The binder covers an acidic face of the Lrp/AsnC ligand binding domain-containing protein from Tateyamaria omphalii, made up of a helix, the loop after it and a neighbouring carboxylate-rich stretch. All structures and outcomes here are computed, not measured in an assay.

Target: MTTCVFIQIRCRPGSTYKVAEEIALREIHSELYSTSGDYDLLTKVYIPEGQDVGKYINDELLDIEGIERSLTTMTFKVF

Starting antibody Fv: VH: EVKLQESGGGLVQPGGSLKLSCATSGFNIEEANLYWVRQTPEKRLEWVAYITYVFGYIYYPDTVKGRFTISRDNAKNTLYLQMSRLKSEDTAMYYCARFRFPSNRTYWGQGTTVTVSS VL: DIVLTQSPSSLSASLGDTITITCHASQNVNNRLSWYQQKPGNIPKLLIYKASNLHTGVPSRFSGSGSGTGFTLTISSLQPEDIATYYCQQSRQSPRTFGGGTKLEIK

The two are predicted to dock like this:
Amino acid sequence: MTTCVFIQIRCRPGSTYKVAEEIALREIHSELYSTSGDYDLLTKVYIPEGQDVGKYINDELLDIEGIERSLTTMTFKVF
Amino acid sequence: EVKLQESGGGLVQPGGSLKLSCATSGFNIEEANLYWVRQTPEKRLEWVAYITYVFGYIYYPDTVKGRFTISRDNAKNTLYLQMSRLKSEDTAMYYCARFRFPSNRTYWGQGTTVTVSS
Amino acid sequence: DIVLTQSPSSLSASLGDTITITCHASQNVNNRLSWYQQKPGNIPKLLIYKASNLHTGVPSRFSGSGSGTGFTLTISSLQPEDIATYYCQQSRQSPRTFGGGTKLEIK
């Protein structure tokens, strides 16, 4: 069973485009948007079956240069 | 099964142009990042261009920026590299490739040779 | 760009030897370093990803180690089929870059 999560990412000033490019190159996301407000990017990620969600995100996403913080939202059901 | 096959290489004079094609099969080209990589006669590997499937983000190194154009035709499952104002330094074997970073899956075509000689 | 410097550029060794190849990154790449093997006449083949993980089907006599800026590929019990050029490659940031290659010959 593949877990779907949404991750809001706040980037260091001036880094948002570079962070978005790196996310795209890693192919870990299914969708990626720029957003307004406290966060700069919103990405949808399917977590591979058998992976710890927190560890996967830390290992595959959060080492990108320019990320200041992130907020992960778990999903349970698609309507 | 993933397959990539390059074509369009050949001998060209400095200042000339070539368009390379990469026929793809076995995956959805619309959901793949795709790459051109060249190997020089000295056996150095160099990224030449890539295009992401999200936003169609395109990268070129300074050595080819302004001279090479990567594109794809999703309906034909084909990746292209338009090369212009070719220099002798562009002589290489040109591969199209799919790299899934950080995954352990990499796919290369067999390559097509470009020789720029006067 | 992150420059990867491989050492040595070439080496010659005997069957059964253990050899090491190093790759130095000009900037921190965490563990995002891969090793490729290119046998004569063939396309490059992934050996190791994320510094130390063997790709499926790669013999266990290949191993990788390191993090940050210093990385090592070790090949033990050298076999005739190990004649190849070996490349490191970083995927920590754009643009991805390759090392200059290490040519391995077996006496």
């Amino acid at each position: 069973m593949t877990t779907c999560v949404f991750i809001q990412i706040r980037c260091r000033p001036g880094s948002t485009y570079k962070v978005a490019e790196e996310i795209a190159l890693r192919e870990i996301h299914s969708e990626l948007y720029s957003t307004s407000g406290d966060y700069d990017l919103l990405t949808k990620v399917y977590i591979p079956e058998g992976q710890d969600v927190g560890k996967y995100i830390n290992d595959e996403l959060l080492d990108i240069e320019g990320i200041e913080r992130s907020l992960t939202t778990m999903t349970f059901k698609v309507f | 099964e993933v397959k990539l096959q390059e074509s369009g290489g050949g001998l060209v004079q400095p200042g000339g142009s070539l368009k390379l094609s990469c026929a793809t099969s076995g995956f959805n080209i619309e959901e793949a990042n795709l790459y051109w990589v060249r190997q020089t006669p000295e056996k150095r590997l160099e990224w030449v261009a890539y295009i992401t499937y999200v936003f169609g983000y395109i990268y070129y190194p300074d050595t080819v920026k302004g001279r090479f154009t990567i594109s794809r035709d999703n309906a034909k499952n084909t990746l292209y590299l338009q090369m212009s104002r070719l220099k002798s330094e562009d002589t290489a074997m040109y591969y199209c490739a799919r790299f899934r970073f950080p995954s352990n899956r990499t796919y290369w075509g067999q390559g097509t040779t470009v020789t720029v000689s006067s | 760009d992150i420059v990867l410097t491989q050492s040595p550029s070439s080496l010659s060794a005997s069957l059964g030897d253990t050899i090491t190849i190093t790759c130095h990154a000009s900037q921190n790449v965490n563990n995002r370093l891969s090793w490729y093997q290119q046998k004569p006449g063939n396309i490059p083949k992934l050996l190791i990803y994320k510094a130390s993980n063997l790709h499926t089907g790669v013999p266990s006599r290949f191993s990788g180690s390191g993090s940050g800026t210093g990385f090592t590929l070790t090949i033990s019990s050298l076999q005739p089929e190990d004649i190849a050029t070996y490349y490191c490659q970083q995927s920590r940031q754009s643009p991805r870059t390759f090392g200059g290659g290490t040519k391995l010959e077996i006496k």

Binder residues are marked HC (heavy chain) or LC (light chain) and numbered sequentially along each chain; unmarked residues are the target's. Each variant is compared with the parent sequence, the best design so far.

## Variant 1

The mutations are HC Y35Q+F55T+F99I and LC S94K. HC Y35 rests against L25 and HC F55 against L32, while HC F99 and LC S94 only graze the target. Together they are expected to reduce affinity sharply, and no reliable binding mode emerges. Trading aromatic rings for polar groups beside target leucines may remove hydrophobic support.

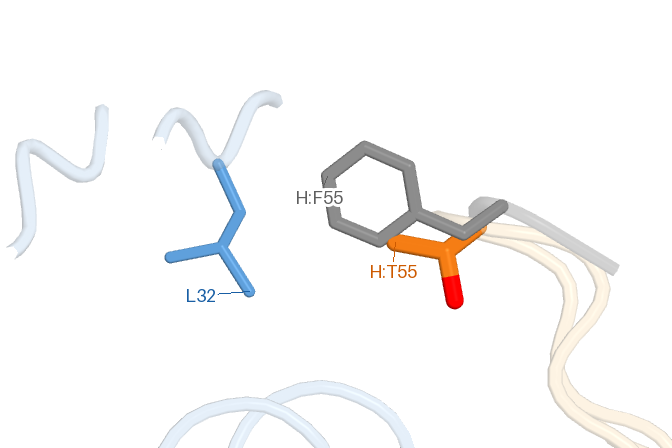
HC F55T near L32, overlaid on the parent's pose, with the old side chain gray, the new one orange and the target blue. Here and below, any dashes link polar atoms that lie close in one sampled model; a bond that most other predictions lack is treated as absent in the text.

## Variant 2

HC Y53N accompanies LC N30G+R92N+R96E. HC Y53 is peripheral, but LC N30 hydrogen-bonds to D63, and LC R92 and LC R96 form salt bridges with E65 and E22, respectively. A large reduction in affinity is expected, with the docking left uncertain. Removing positive charge and placing a glutamate opposite E22 probably suit this acidic surface poorly.

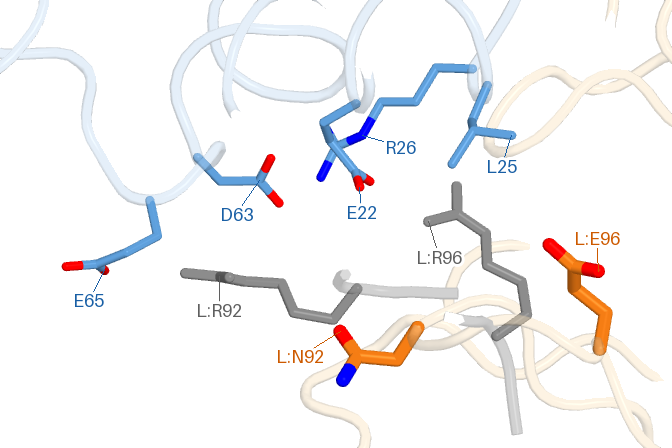
LC R92N+R96E with E22, L25, R26, D63 and E65.

## Variant 3

HC Y50L joins LC R32E+R92H+S94Q. HC Y50 hydrogen-bonds to E21 and contacts L25, LC R32 pairs with E60 and D63, and LC R92 pairs with E65. Affinity is expected to fall steeply, and the complex cannot be modelled with confidence. The charge reversal at LC 32 is a likely contributor, since it would turn attraction into repulsion.

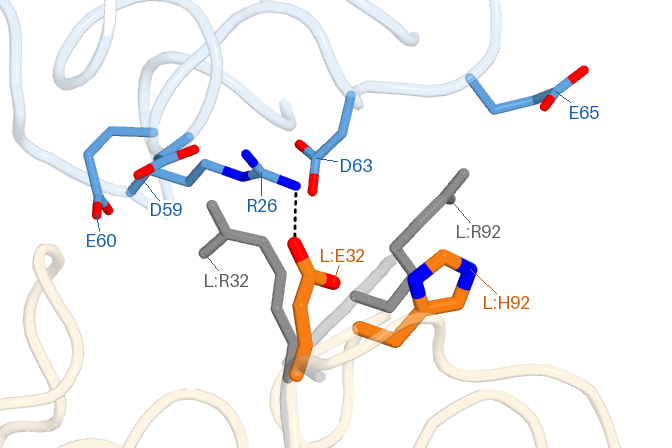
LC R32E+R92H with R26, D59, E60, D63 and E65.

## Variant 4

Here HC Y53Q+Y57D is combined with LC K50R+S94G. HC Y57 lies against Y17 and E21, LC K50 forms a salt bridge with E60, and the other positions make glancing contact. The set is expected to reduce affinity greatly, leaving no dependable pose. An aspartate at HC 57 would give up the ring's packing and could repel E21.

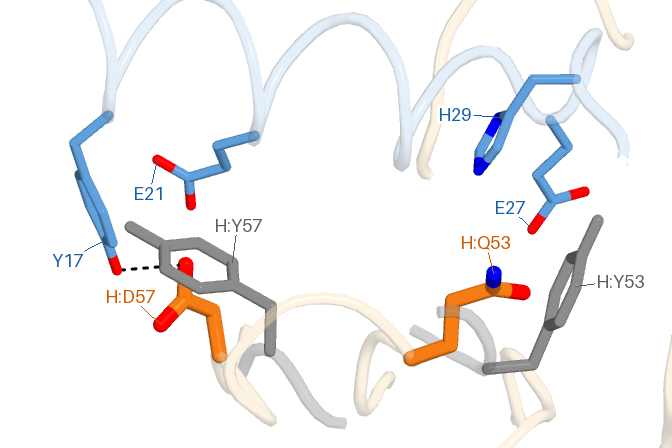
HC Y53Q+Y57D with Y17, E21, E27 and H29.

## Variant 5

This variant carries HC T52G+R100H and LC N30Q+S94D. HC T52 sits against A24 and L25, and LC N30 bonds to D63. HC R100 brushes E27, and LC S94 brushes E21, E22 and L25. Much lower affinity is expected, without a trustworthy pose. Glycine may leave a gap over the helix, and the aspartate would face target glutamates.

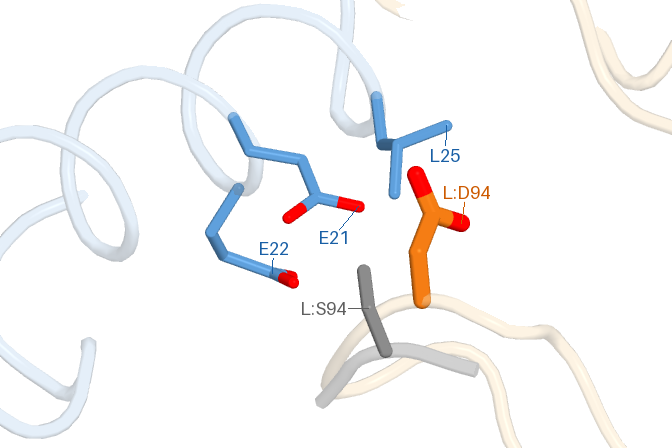
LC S94D near E21, E22 and L25, overlaid on the parent's pose.

## Variant 6

HC F99P comes with LC R32K+S91G+R96Y. LC R32 bridges E60 and D63, LC R96 pairs with E22 and contacts L25, and the other positions are marginal. The combination is expected to reduce affinity.

LC K32 keeps the D63 salt bridge but loses E60, while LC Y96 hydrogen-bonds to E22 and still meets L25. HC N33 and HC Y50 also lose hydrogen bonds to E27 and E21. Lysine may span the carboxylates less well than arginine's broad guanidinium, though its effect is not isolated.

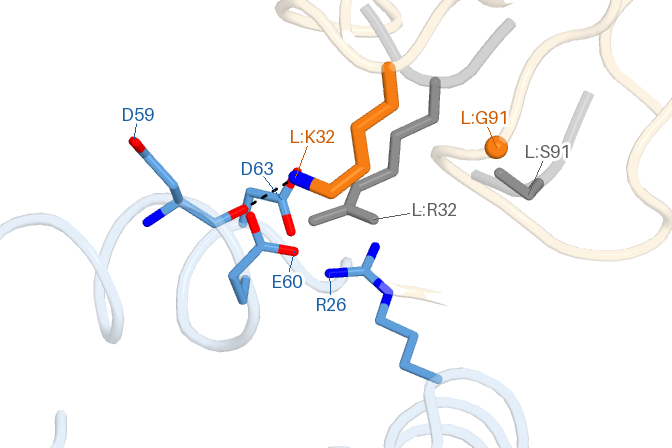
LC R32K+S91G with R26, D59, E60 and D63.

## Variant 7

The mutations are HC V54D+G56D+P102S and LC Q93S. HC V54 leans on H29, whereas the others touch the target lightly or not at all. This variant is expected to enhance affinity and becomes the parent sequence.

The contacts do not explain the gain. HC D54 only skims A24 and H29, the other new residues remain peripheral, and the HC Y50 bond to E21 and HC T52 contact with L25 disappear.

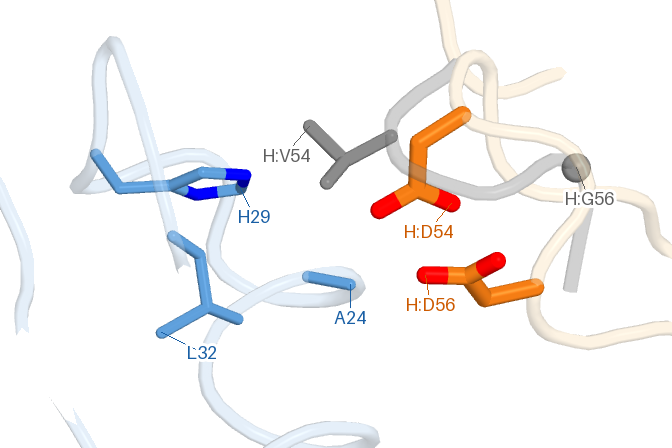
HC V54D+G56D with A24, H29 and L32.

## Variant 8

HC E31P+R98Y+F101M is paired with LC S94G. HC R98 forms a salt bridge with E27, and the rest make only light contact. The expected result is a large reduction in affinity.

The binder shifts, bringing HC M101 against E27 and I28 and the LC G94 backbone into a hydrogen bond with L25. HC Y98 finds no stable partner, and HC R100 also loses a salt bridge with E27. The new contacts probably cannot replace that charge pairing.

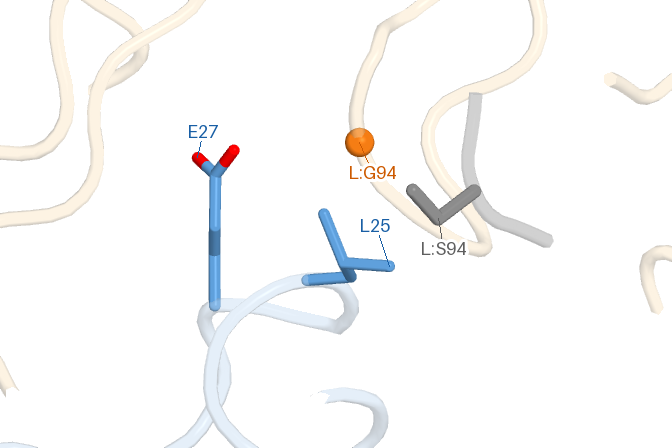
LC S94G with L25 and E27, the parent overlaid on the new pose.

## Variant 9

HC T52L alone replaces a threonine resting on A24. Affinity is expected to stay about the same, so the parent sequence stands. The leucine contacts L25 instead, HC Y50 regains its bond to E21, and HC D54 settles against H29. Exchanging one hydrophobic contact for another appears to be an even trade.

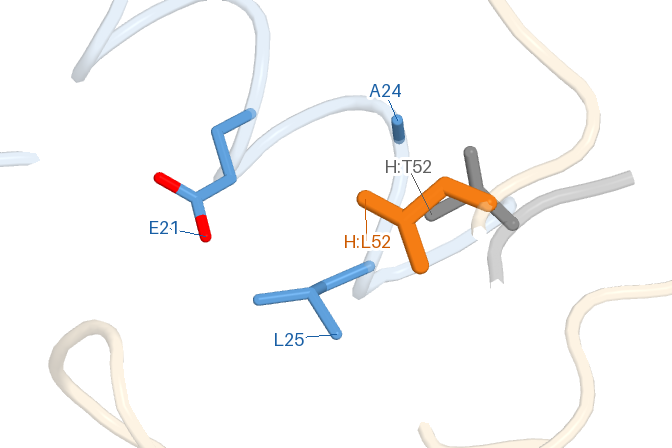
HC T52L with E21, A24 and L25.

## Variant 10

HC R98K+S102F goes with LC S91N+S94Y. HC R98 pairs with E27, while all the serines sit at the fringe of contact. These mutations are expected to reduce affinity severely, and no convincing pose is found. Bulky rings in place of serines may crowd the interface.

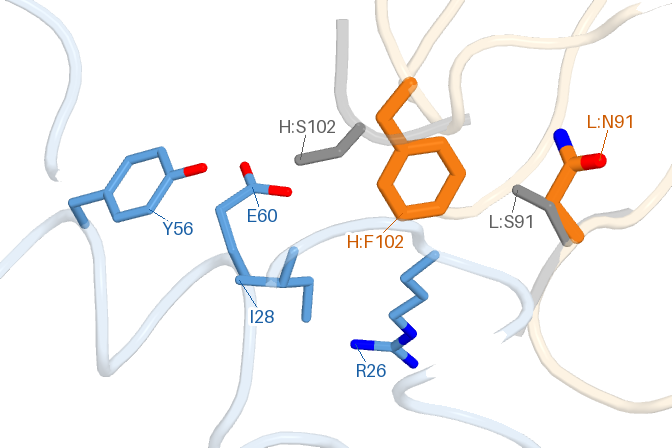
HC S102F and LC S91N with R26, I28, Y56 and E60, overlaid on the parent's pose.

## Variant 11

HC T52L+Y53K+F55W is combined with LC R92K. In the parent sequence, HC T52 contacts A24, HC Y53 grazes H29 and S30, and HC F55 has no lasting contact. LC R92 bonds to the D63 backbone but lies near the like-charged R26. Enhanced affinity is expected, and all these mutations are carried forward.

HC L52 covers A24 and L25, HC W55 reaches A20 and L32, and HC K53 stays peripheral. LC K92 keeps the D63 bond and adds a backbone hydrogen bond to R26. Greater hydrophobic burial and less repulsion may both help. Since HC T52L alone was neutral, the gain likely needs at least one of its companions.

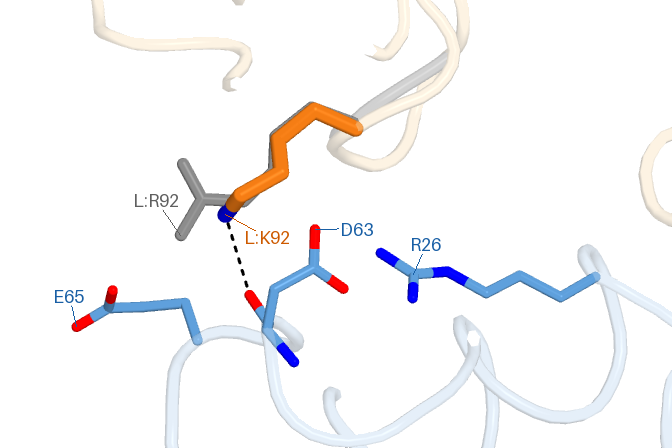
LC R92K with R26, D63 and E65.

## Variant 12

LC S93T changes a serine that just reaches E22. No appreciable change in affinity is expected, and the serine stays. Threonine makes the same faint contact, so its extra methyl seems to add little.

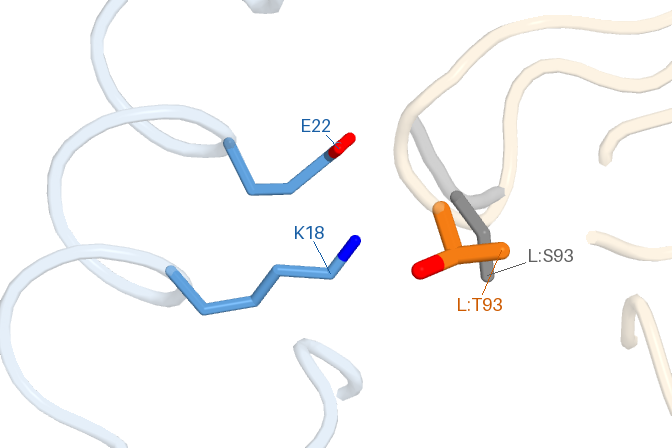
LC S93T with K18 and E22.

## Variant 13

LC R96Y on its own replaces an arginine that pairs with E22 and contacts L25, but sits close to R26. It is expected to enhance affinity and enters the parent sequence.

The tyrosine hydrogen-bonds to E22 and keeps the L25 contact. LC S94 gains a bond to E22, although LC K92 loses its bond to R26. A neutral ring plausibly satisfies both E22 and L25 without repelling R26. The predicted loss in variant 6, which included this mutation, may therefore reflect its companions or the earlier background.

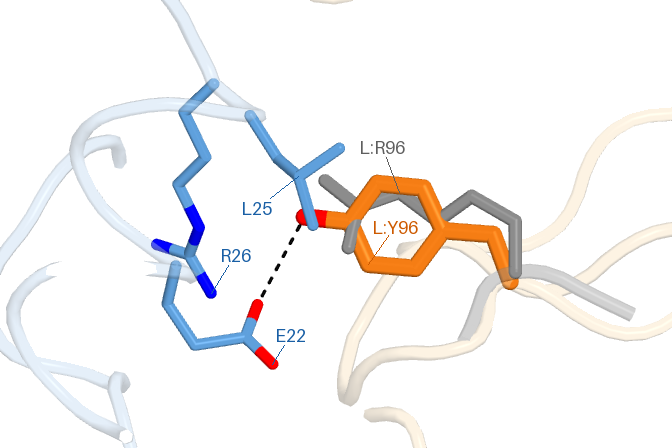
LC R96Y with E22, L25 and R26.

## Variant 14

The mutations are HC Y50R+L52I+Y57K+F99G. Both tyrosines hydrogen-bond to E21, HC Y50 and HC L52 contact L25, and HC F99 skims E27. Affinity is expected to drop substantially.

HC R50 forms a salt bridge with E21 and HC I52 contacts E21 and L25, but HC K57 disengages and LC S94 loses a bond to K18. Added positive charge seems a poor substitute for the tyrosines' fit, and glycine may also loosen CDR-H3.

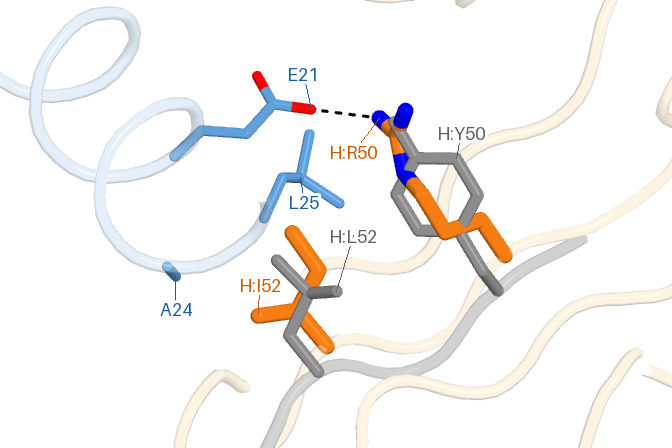
HC Y50R+L52I with E21, A24 and L25.

## Variant 15

HC N33L replaces an asparagine that hydrogen-bonds to E27 and the A24 backbone. The mutation is expected to reduce affinity, and is not kept. Leucine contacts L25 and E27 but makes none of those bonds, while HC D54 loses its bond to H29 and HC W55 leaves A20. The site apparently needs polar pairing more than added hydrophobic surface.

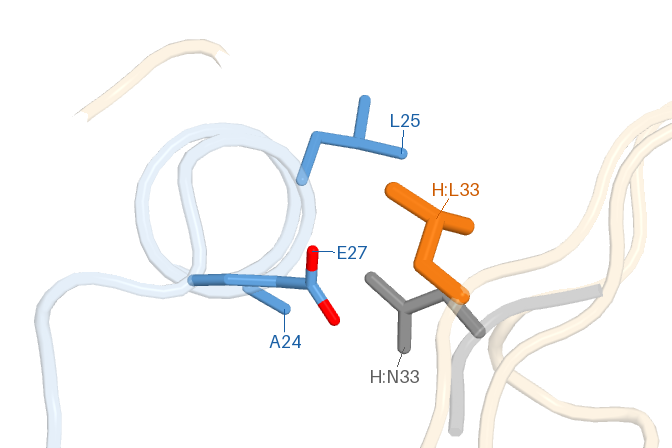
HC N33L with A24, L25 and E27.

## What this target wants

The best design is variant 13, carrying HC T52L+Y53K+V54D+F55W+G56D+P102S and LC R92K+Q93S+R96Y. Its interface is confidently modelled, and it is expected to enhance affinity greatly over the start.

Final sequence: VH: EVKLQESGGGLVQPGGSLKLSCATSGFNIEEANLYWVRQTPEKRLEWVAYILKDWDYIYYPDTVKGRFTISRDNAKNTLYLQMSRLKSEDTAMYYCARFRFSSNRTYWGQGTTVTVSS VL: DIVLTQSPSSLSASLGDTITITCHASQNVNNRLSWYQQKPGNIPKLLIYKASNLHTGVPSRFSGSGSGTGFTLTISSLQPEDIATYYCQQSKSSPYTFGGGTKLEIK

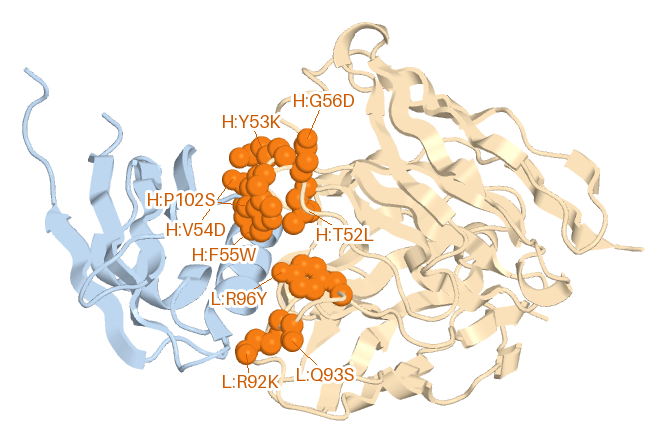
The final complex, with the target pale blue, the binder pale orange and side chains that differ from the start as orange spheres.

The predictions favor hydrophobic cover for L25, from HC Y35, HC Y50, HC L52 and LC Y96, extended to A20 by HC W55. Around it they favor hydrogen-bonding side chains: HC Y50 and HC Y57 for E21, LC S94 and LC Y96 for E22, HC N33 for E27 and the A24 backbone, HC D54 for H29, and LC N30 for D63. Positive charge suits the carboxylates farther out, with HC R100 at E27, LC R32 at E60 and D63, and LC K50 at E60.

The clearest preferences, each tested alone, are asparagine over leucine at HC 33 and tyrosine over arginine at LC 96, near R26. With less certainty, because the mutations came in groups, the predictions disfavor acidic residues facing target carboxylates, loss of the tyrosines along the helix, and replacement of LC R32, HC R98 or LC S94.